# Side-chain changes in a nanobody designed against a Fusarium inhibitor I9 domain

The binder covered a surface of β-strands and adjoining loops on an inhibitor I9 domain-containing protein from Fusarium, where aromatic and aliphatic side chains lay among charged ones. Nothing was measured in the laboratory, and all structures and outcomes were computed.

Target sequence: MACQAPLLNDDLPSKDRVKDSYIVYLRPGYSLDDHANAIQGGLESHIDHVYSFIKEKVVYVAVSVDKTLLAAIRADPKVEKVEVQGSVNPAAA

Starting nanobody sequence: QVQLVESGGGLVQAGGSLRLSCAASGRTSNIFAMGWFRQAPGKEREFVAVVLLIGGYTDYAHSVKGRFTISRDNAKNTVYLQMNSLKPEDTAVYYCAVEIRLGRGKSLDYWGQGTQVTVSS

The predicted pose of the binder on its target:
């Protein structure tokens, strides 16, 4: 059976998560371009943020991710893990 | 606009510990990562540690792994750097930095003014 990358925090209630939004962790040495090609295109319009401070690996946030795209992301063997994007409360002004 | 206030720097003997703090204020809702960088005299600024504000993932420069710990208090938009087993080569100005989400794969960085850490032998 094909292994899928683990999906973390999928049990968060909707009030504590950003709908259809995920943090994707690529294995060290794997580029975002290679990842996009591996899932056969279409990913680029879903990339909301690519973390620049993380040096070990590529980590990005994907938005508007339906079930099909999520499955494709998780099926890439060089994706280390995927995490539901939790809500961040705004700081008090 | 985001403003960053670092504190906790100072002079410490080798083997000692310091805890740096960085408080973010202003428009903080789009902060996606907070981190620490440092710059010794005559050297380029180098990465020290980062924490993602979602999920709590952390990463460290090789030279500080096992000695430094980054942590955060989401309620206060504050990140801490616990520095243990300090060595003279850790002497530097330490900068807090944040990574701001702009969307569509774009980001913007804000930097603090820095706090001096001096480790004497």
């Amino acid at each position: 059976m094909a292994c899928q990358a683990p999906l973390l925090n999928d049990d968060l209630p909707s009030k504590d998560r950003v709908k259809d939004s995920y943090i994707v962790y690529l294995r060290p040495g794997y580029s975002l371009d290679d990842h996009a090609n591996a899932i056969q295109g279409g990913l680029e319009s879903h990339i909301d943020h690519v973390y620049s401070f993380i040096k070990e690996k590529v980590v990005y946030v994907a938005v508007s991710v339906d079930k099909t795209l999520l499955a494709a992301i998780r099926a890439d063997p060089k994706v280390e893990k995927v995490e539901v994007q939790g809500s961040v409360n705004p700081a008090a002004a | 606009q985001v403003q960053l206030v670092e504190s906790g720097g100072g002079l410490v003997q080798a083997g000692g510990s310091l805890r740096l703090s960085c408080a973010a204020s202003g428009r903080t809702s789009n902060i996606f990562a907070m981190g620490w960088f440092r710059q010794a005299p005559g050297k380029e600024r180098e990465f020290v540690a980062v924490v993602l504000l979602i999920g709590g993932y952390t990463d460290y420069a090789h030279s500080v792994k096992g000695r430094f710990t980054i942590s955060r208090d989401n309620a206060k938009n504050t990140v801490y750097l616990q520095m243990n087993s300090l060595k003279p080569e850790d002497t530097a100005v330490y900068y807090c930095a944040v990574e701001i989400r702009l969307g569509r794969g774009k980001s913007l960085d804000y930097w603090g003014q820095g706090t001096q850490v001096t480790v004497s032998s």

Residues were numbered sequentially along each chain, without an antibody numbering scheme. Each variant was built on and compared with the baseline, the best design up to that point.

## F32Q+D59W+R104P

F32Q+D59W+R104P looked like a large step backward in predicted binding. In the starting binder, F32 (CDR1) lay against target H49, Y51 and V61, D59 (CDR2) sat near the like-charged target E56, and R104 (CDR3) made a backbone hydrogen bond with target D48. The variant could not be placed reliably on the target, so its contacts offered no explanation.

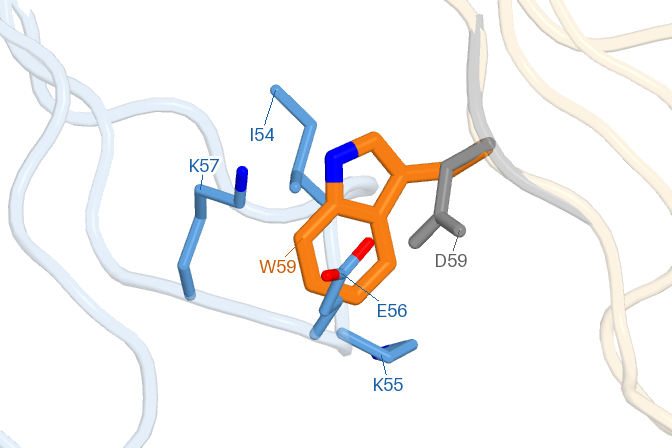
D59W near target I54, K55, E56 and K57, with the variant laid onto the earlier design's pose (old side chain gray, new orange, target residues blue). Here and below, any dashes link polar atoms that lie close in one sampled model; the discussion ignores those that don't recur across predictions.

## Y57K+D59W+D109H

With Y57K+D59W+D109H, predicted binding was greatly diminished. Binder Y57 (CDR2) had rested on target Y25 and I54, D59 had been near target E56, and D109 (CDR3) had touched target F53. Lysine removed an aromatic ring from a hydrophobic contact, but no dependable model of the complex emerged to show whether that mattered.

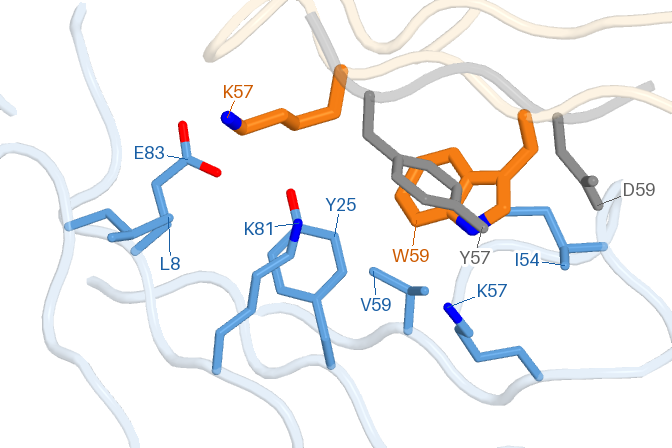
Y57K and D59W with target Y25, I54, K57, V59, K81 and E83.

## G55N+D59W+D109H

Next to the baseline, G55N+D59W+D109H was predicted to bind better, and it was carried forward. Binder G55 (CDR2) had only grazed target E83, whereas N55 lay against target I23 and hydrogen-bonded to Y25 and E83. W59 replaced the acid near target E56 with a broad ring contacting target P28, I54 and K57. H109 stayed on target F53 and added a hydrogen bond to S52. The pose shifted, and binder L52 and Y57 left target I54.

New hydrogen bonds and relief of charge repulsion plausibly contributed. Because the preceding variant also carried D59W+D109H, that pair did not suffice, and the difference lay in gaining N55, keeping Y57, or both.

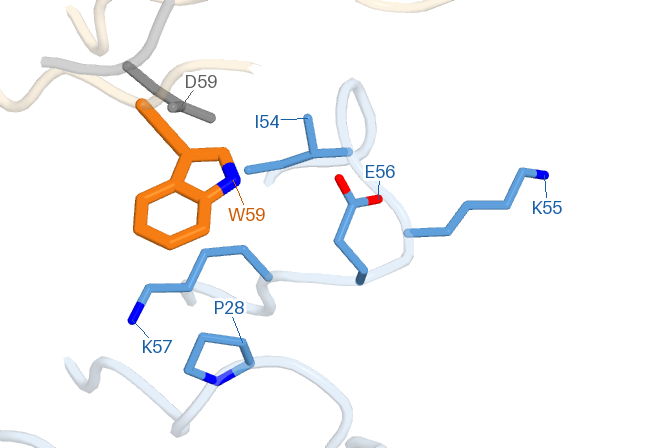
D59W with target P28, I54, K55, E56 and K57.

## E99I+G105V

Versus the baseline, E99I+G105V was expected to bind far worse. Binder E99 (CDR3) had run along target Y51, S52 and F53, hydrogen-bonding to the side chain and backbone of S52. Isoleucine, which has no polar side-chain atoms, kept only the F53 contact. V105 (CDR3) brushed target I47 and V50, where glycine had brushed D48. Loss of the polar anchor was a likely cause, although valine may also have strained the loop.

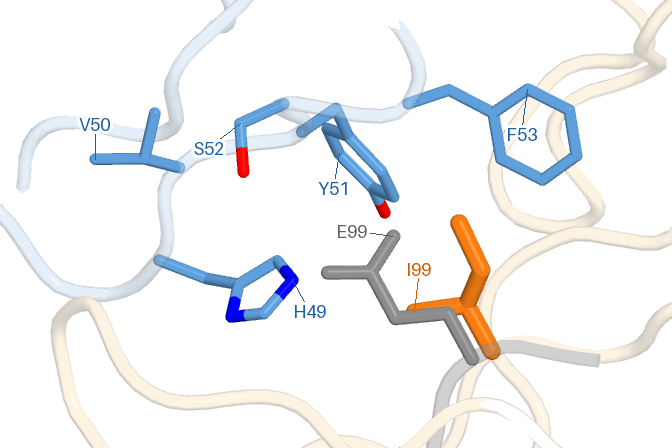
E99I with target H49, V50, Y51, S52 and F53.

## I54V+N55P+V98I

I54V+N55P+V98I appeared to be a major setback for modelled binding. Binder I54 (CDR2) had contacted target I23 and Q85, while the shorter valine met G86 and V88 instead. P55 lay against target I23 and E83 but lacked the amide that had hydrogen-bonded to Y25 and E83. Position 98 (CDR3) remained marginal to target F53, so the CDR2 changes seemed the likelier cause.

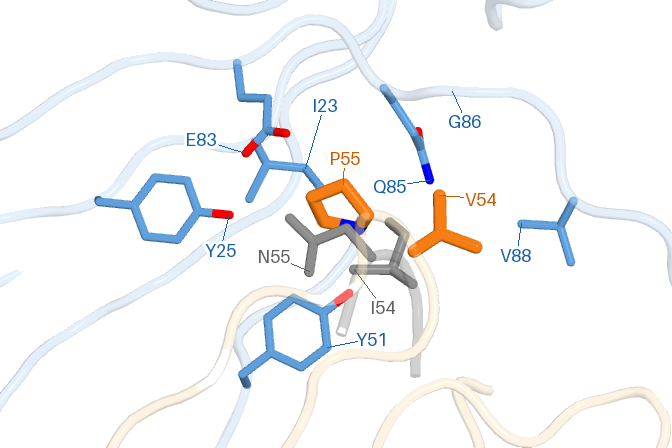
I54V and N55P with target I23, Y25, E83, Q85, G86 and V88.

## I31F+I54Y+V98F

For I31F+I54Y+V98F, computed binding fell sharply. Binder position 31 (CDR1) had no stable target contact before or after, and F98, like valine, only skimmed target F53. Y54 kept target I23 and Q85, reached G86 and P90, and hydrogen-bonded to the G86 backbone. Meanwhile, binder N55 lost target I23 and binder E99 lost target Y51. The bulkier rings may have displaced their neighbors, offsetting the added contacts.

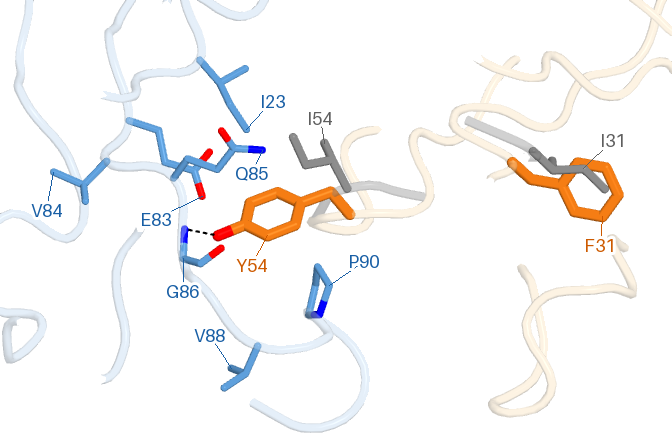
I54Y and I31F with target I23, E83, Q85, G86 and P90.

## G35R+N55F+R104S

Relative to the baseline, G35R+N55F+R104S was predicted to bind much worse. Binder G35 (CDR1) had lain at the edge of target F53, N55 had hydrogen-bonded to target Y25 and E83, and R104 had formed a salt bridge with target D48. The variant's placement was too uncertain to interpret. On chemical grounds, arginine may have crowded F53, and phenylalanine could not replace the amide's hydrogen bonds.

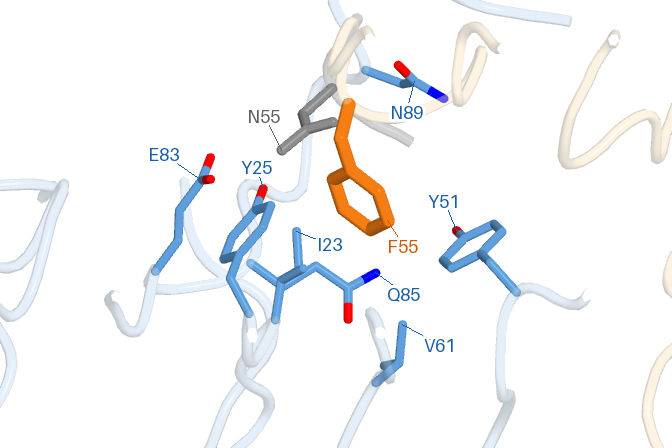
N55F near target I23, Y25, Y51 and E83, with the variant laid onto the earlier design's pose.

## L53K+N55A+W59F

Against the baseline, L53K+N55A+W59F had far weaker predicted binding. Binder L53 (CDR2) had made a backbone hydrogen bond to target N89. Alanine removed the N55 amide that bonded to target Y25 and E83, and phenylalanine shrank the ring that had covered target P28, I54 and K57. Either loss could have mattered, but no trustworthy complex was obtained.

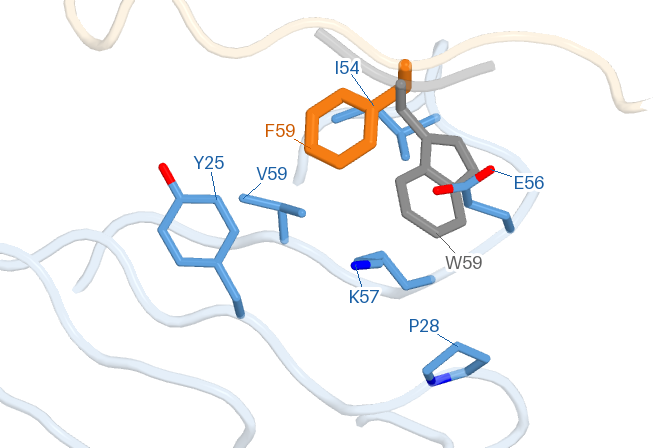
W59F with target Y25, P28, I54, E56, K57 and V59.

## L52M+G56L+R104S

L52M+G56L+R104S looked neutral for predicted binding, and the baseline was retained. Binder M52 (CDR2) contacted target Y51 and V59, as leucine had. L56 (CDR2) made no lasting contact, where glycine had grazed target A91. S104 exchanged the salt bridge to target D48 for a backbone hydrogen bond with the same residue, and binder E99 gained a hydrogen bond to target H49. The arginine therefore seemed dispensable in this setting.

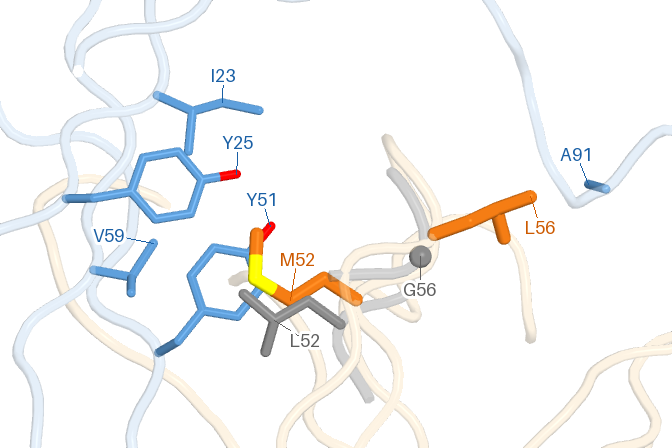
L52M and G56L with target I23, Y25, Y51, V59 and A91.

## V98M+G103Y

With V98M+G103Y, predicted binding was enhanced, and the variant became the baseline. Binder M98 remained peripheral to target F53, and Y103 (CDR3) made no persistent contact, where glycine had brushed target D48. Binder E99 gained a hydrogen bond to target H49 but lost contact with Y51. Direct contacts did not explain the improvement, which may have reflected the shape of CDR3.

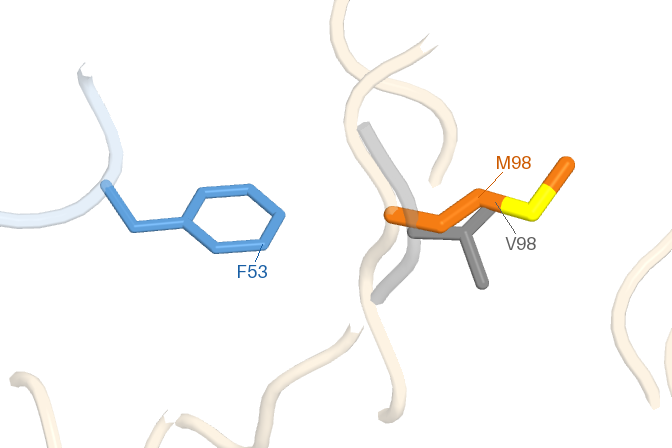
V98M with target F53.

## I54T+R104P+G105F

Compared with the baseline, I54T+R104P+G105F was expected to bind far less well. Binder T54 traded isoleucine's contacts with target I23 and Q85 for a hydrogen bond to Y51. R104 had touched target D48 and hydrogen-bonded to the backbone of target S45 and I47, while proline only grazed D48. F105 settled against target I47 and V50, where glycine had skimmed D48, and binder E99 lost its bond to target H49. Reduced hydrophobic contact at 54 and added bulk at 105 were both plausible causes.

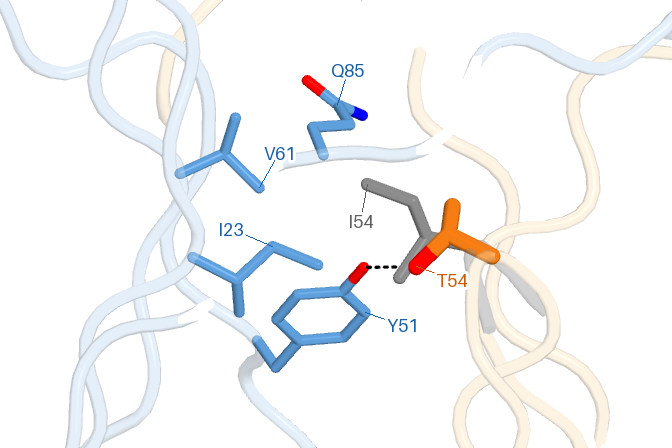
I54T with target I23, Y51, V61 and Q85.

## G35Y+Y57Q+R101K

Versus the baseline, G35Y+Y57Q+R101K bound far worse in the prediction. Binder Y35 pressed against target F53, which glycine had scarcely reached, but the pose shifted and binder A33 and F37 lost that ring. Q57 only brushed target Y25 and K81, giving up tyrosine's firmer contact with Y25. K101 (CDR3) preserved arginine's salt bridge to target D48. Crowding around F53 and looser contact with Y25 were the likelier faults.

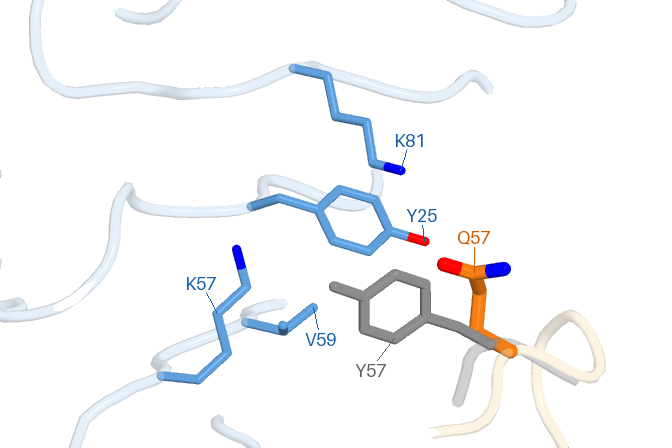
Y57Q with target Y25, K57, V59 and K81.

## F32Q+G35A+M98V

F32Q+G35A+M98V looked like an improvement in predicted binding and was adopted. Binder Q32 kept phenylalanine's contact with target H49 but released Y51. A35 made close contact with target F53, suggesting that a methyl group fitted where larger side chains had not. Position 98 returned to valine, still at the fringe of F53, and binder G105 gained a backbone hydrogen bond with target D48. F32Q had also appeared in the first variant, so it was evidently tolerated in at least some contexts.

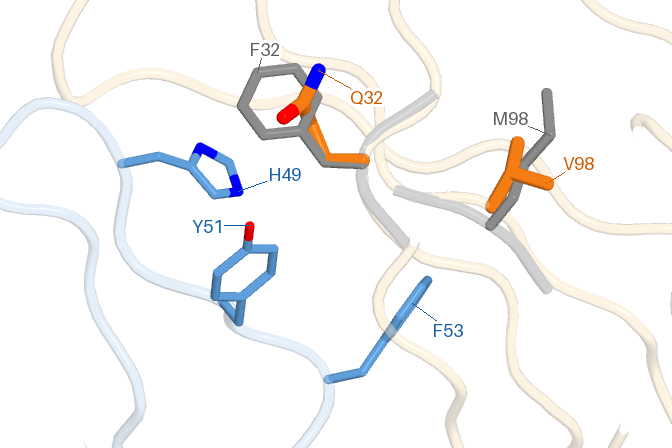
F32Q and M98V with target H49, Y51 and F53.

## L52Y+I54T+E99D

For L52Y+I54T+E99D, modelled binding was strongly diminished. Binder Y52 retained leucine's contacts with target Y51 and V59. T54 again hydrogen-bonded to target Y51, at the expense of contacts with I23, V61 and Q85. D99 kept the hydrogen bond to target H49 and the F53 contact but lost glutamate's bonds to S52. Aspartate was probably too short to span H49 and S52, although its effect was not separated from the other changes.

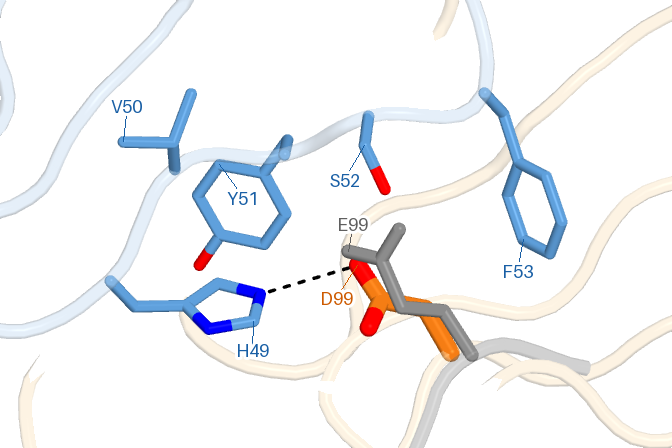
E99D with target H49, V50, Y51, S52 and F53.

## L52I+Y57R+R104P

Next to the baseline, L52I+Y57R+R104P was predicted to bind better, and it was carried forward. Binder I52 kept target Y51 and exchanged target V59 for I54. R57 lay against target Y25 as tyrosine had, while adding a hydrogen bond to it and a salt bridge to target E83, despite the nearby positive K81. Arginine's long, flat-ended side chain may have suited this aromatic and acidic patch better than lysine or glutamine.

P104 gave up a hydrogen bond to the target S45 backbone and only skimmed target I47 and D48. Its presence here suggested that proline alone did not account for the earlier losses involving R104P.

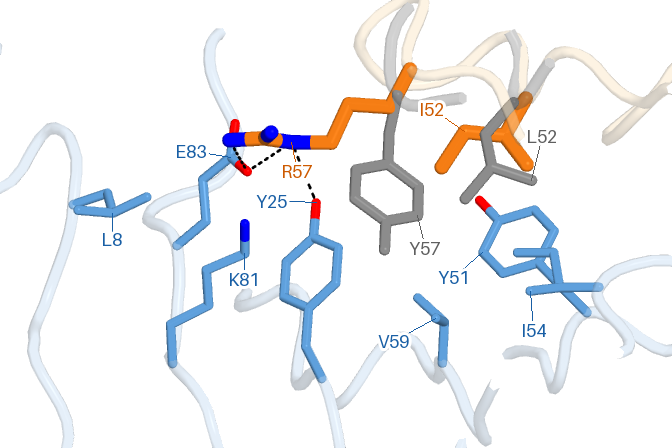
Y57R and L52I with target Y25, Y51, I54, V59, K81 and E83.

## I52M+N55R

Against the baseline, I52M+N55R was expected to bind far worse. Binder M52 kept target Y51 and I54 and also reached I23. R55 contacted target N9 and E83 and bonded to the V84 backbone, but lost asparagine's I23 contact and hydrogen bonds to Y25 and E83. Binder I54 also lost target I23 and V61. As methionine at 52 had been tolerated earlier, N55R was the stronger suspect.

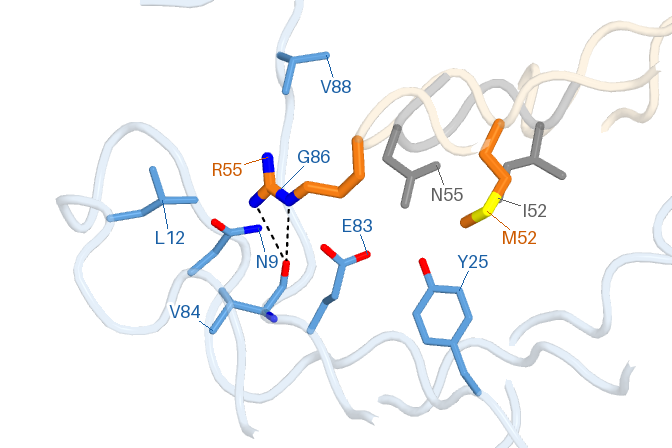
N55R and I52M with target N9, Y25, E83 and V84.

## Final design

The best design overall was the L52I+Y57R+R104P variant, which differed from the start by F32Q+G35A+L52I+G55N+Y57R+D59W+G103Y+R104P+D109H. It was predicted to bind far better than the starting nanobody, with a confidently modelled interface.

Final sequence: QVQLVESGGGLVQAGGSLRLSCAASGRTSNIQAMAWFRQAPGKEREFVAVVILINGRTWYAHSVKGRFTISRDNAKNTVYLQMNSLKPEDTAVYYCAVEIRLYPGKSLHYWGQGTQVTVSS

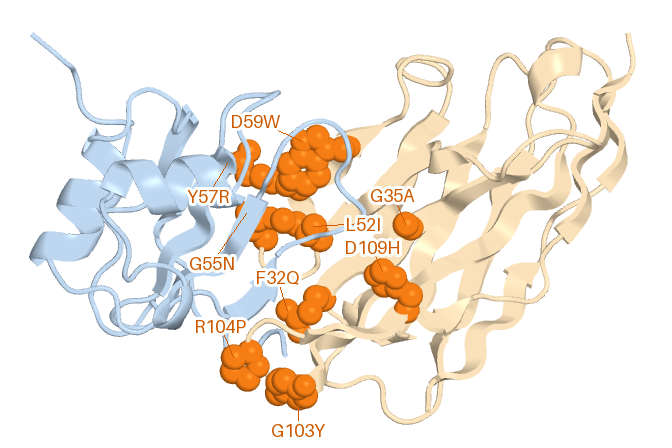
The final complex, with the target pale blue, the binder pale orange and side chains differing from the start as orange spheres.

## What the predictions favored against this target

The predictions favored enclosing target F53 with binder A35, F37, V50, A97 and H109, with a small side chain at 35. Beside this pocket, binder E99 had the length and polarity to hydrogen-bond to target H49 and S52, and H109 also bonded to S52. Target D48 was held by a positive side chain at binder 101 and the backbone of binder G105.

In CDR2, the favored arrangement placed an aliphatic residue at 52 against target Y51, isoleucine at 54 against target I23, V61 and Q85, and tryptophan at 59 over target Y25, I54, E56 and V59. Target Y25 and E83 were best served by a compact amide at binder 55 and arginine at 57.

The predictions disfavored variants that replaced binder I54, N55 or E99, put a large side chain at 35, or added bulk at 105. Positions 32 and 104 were more permissive. Because every variant combined changes, these preferences remained inferences about individual residues.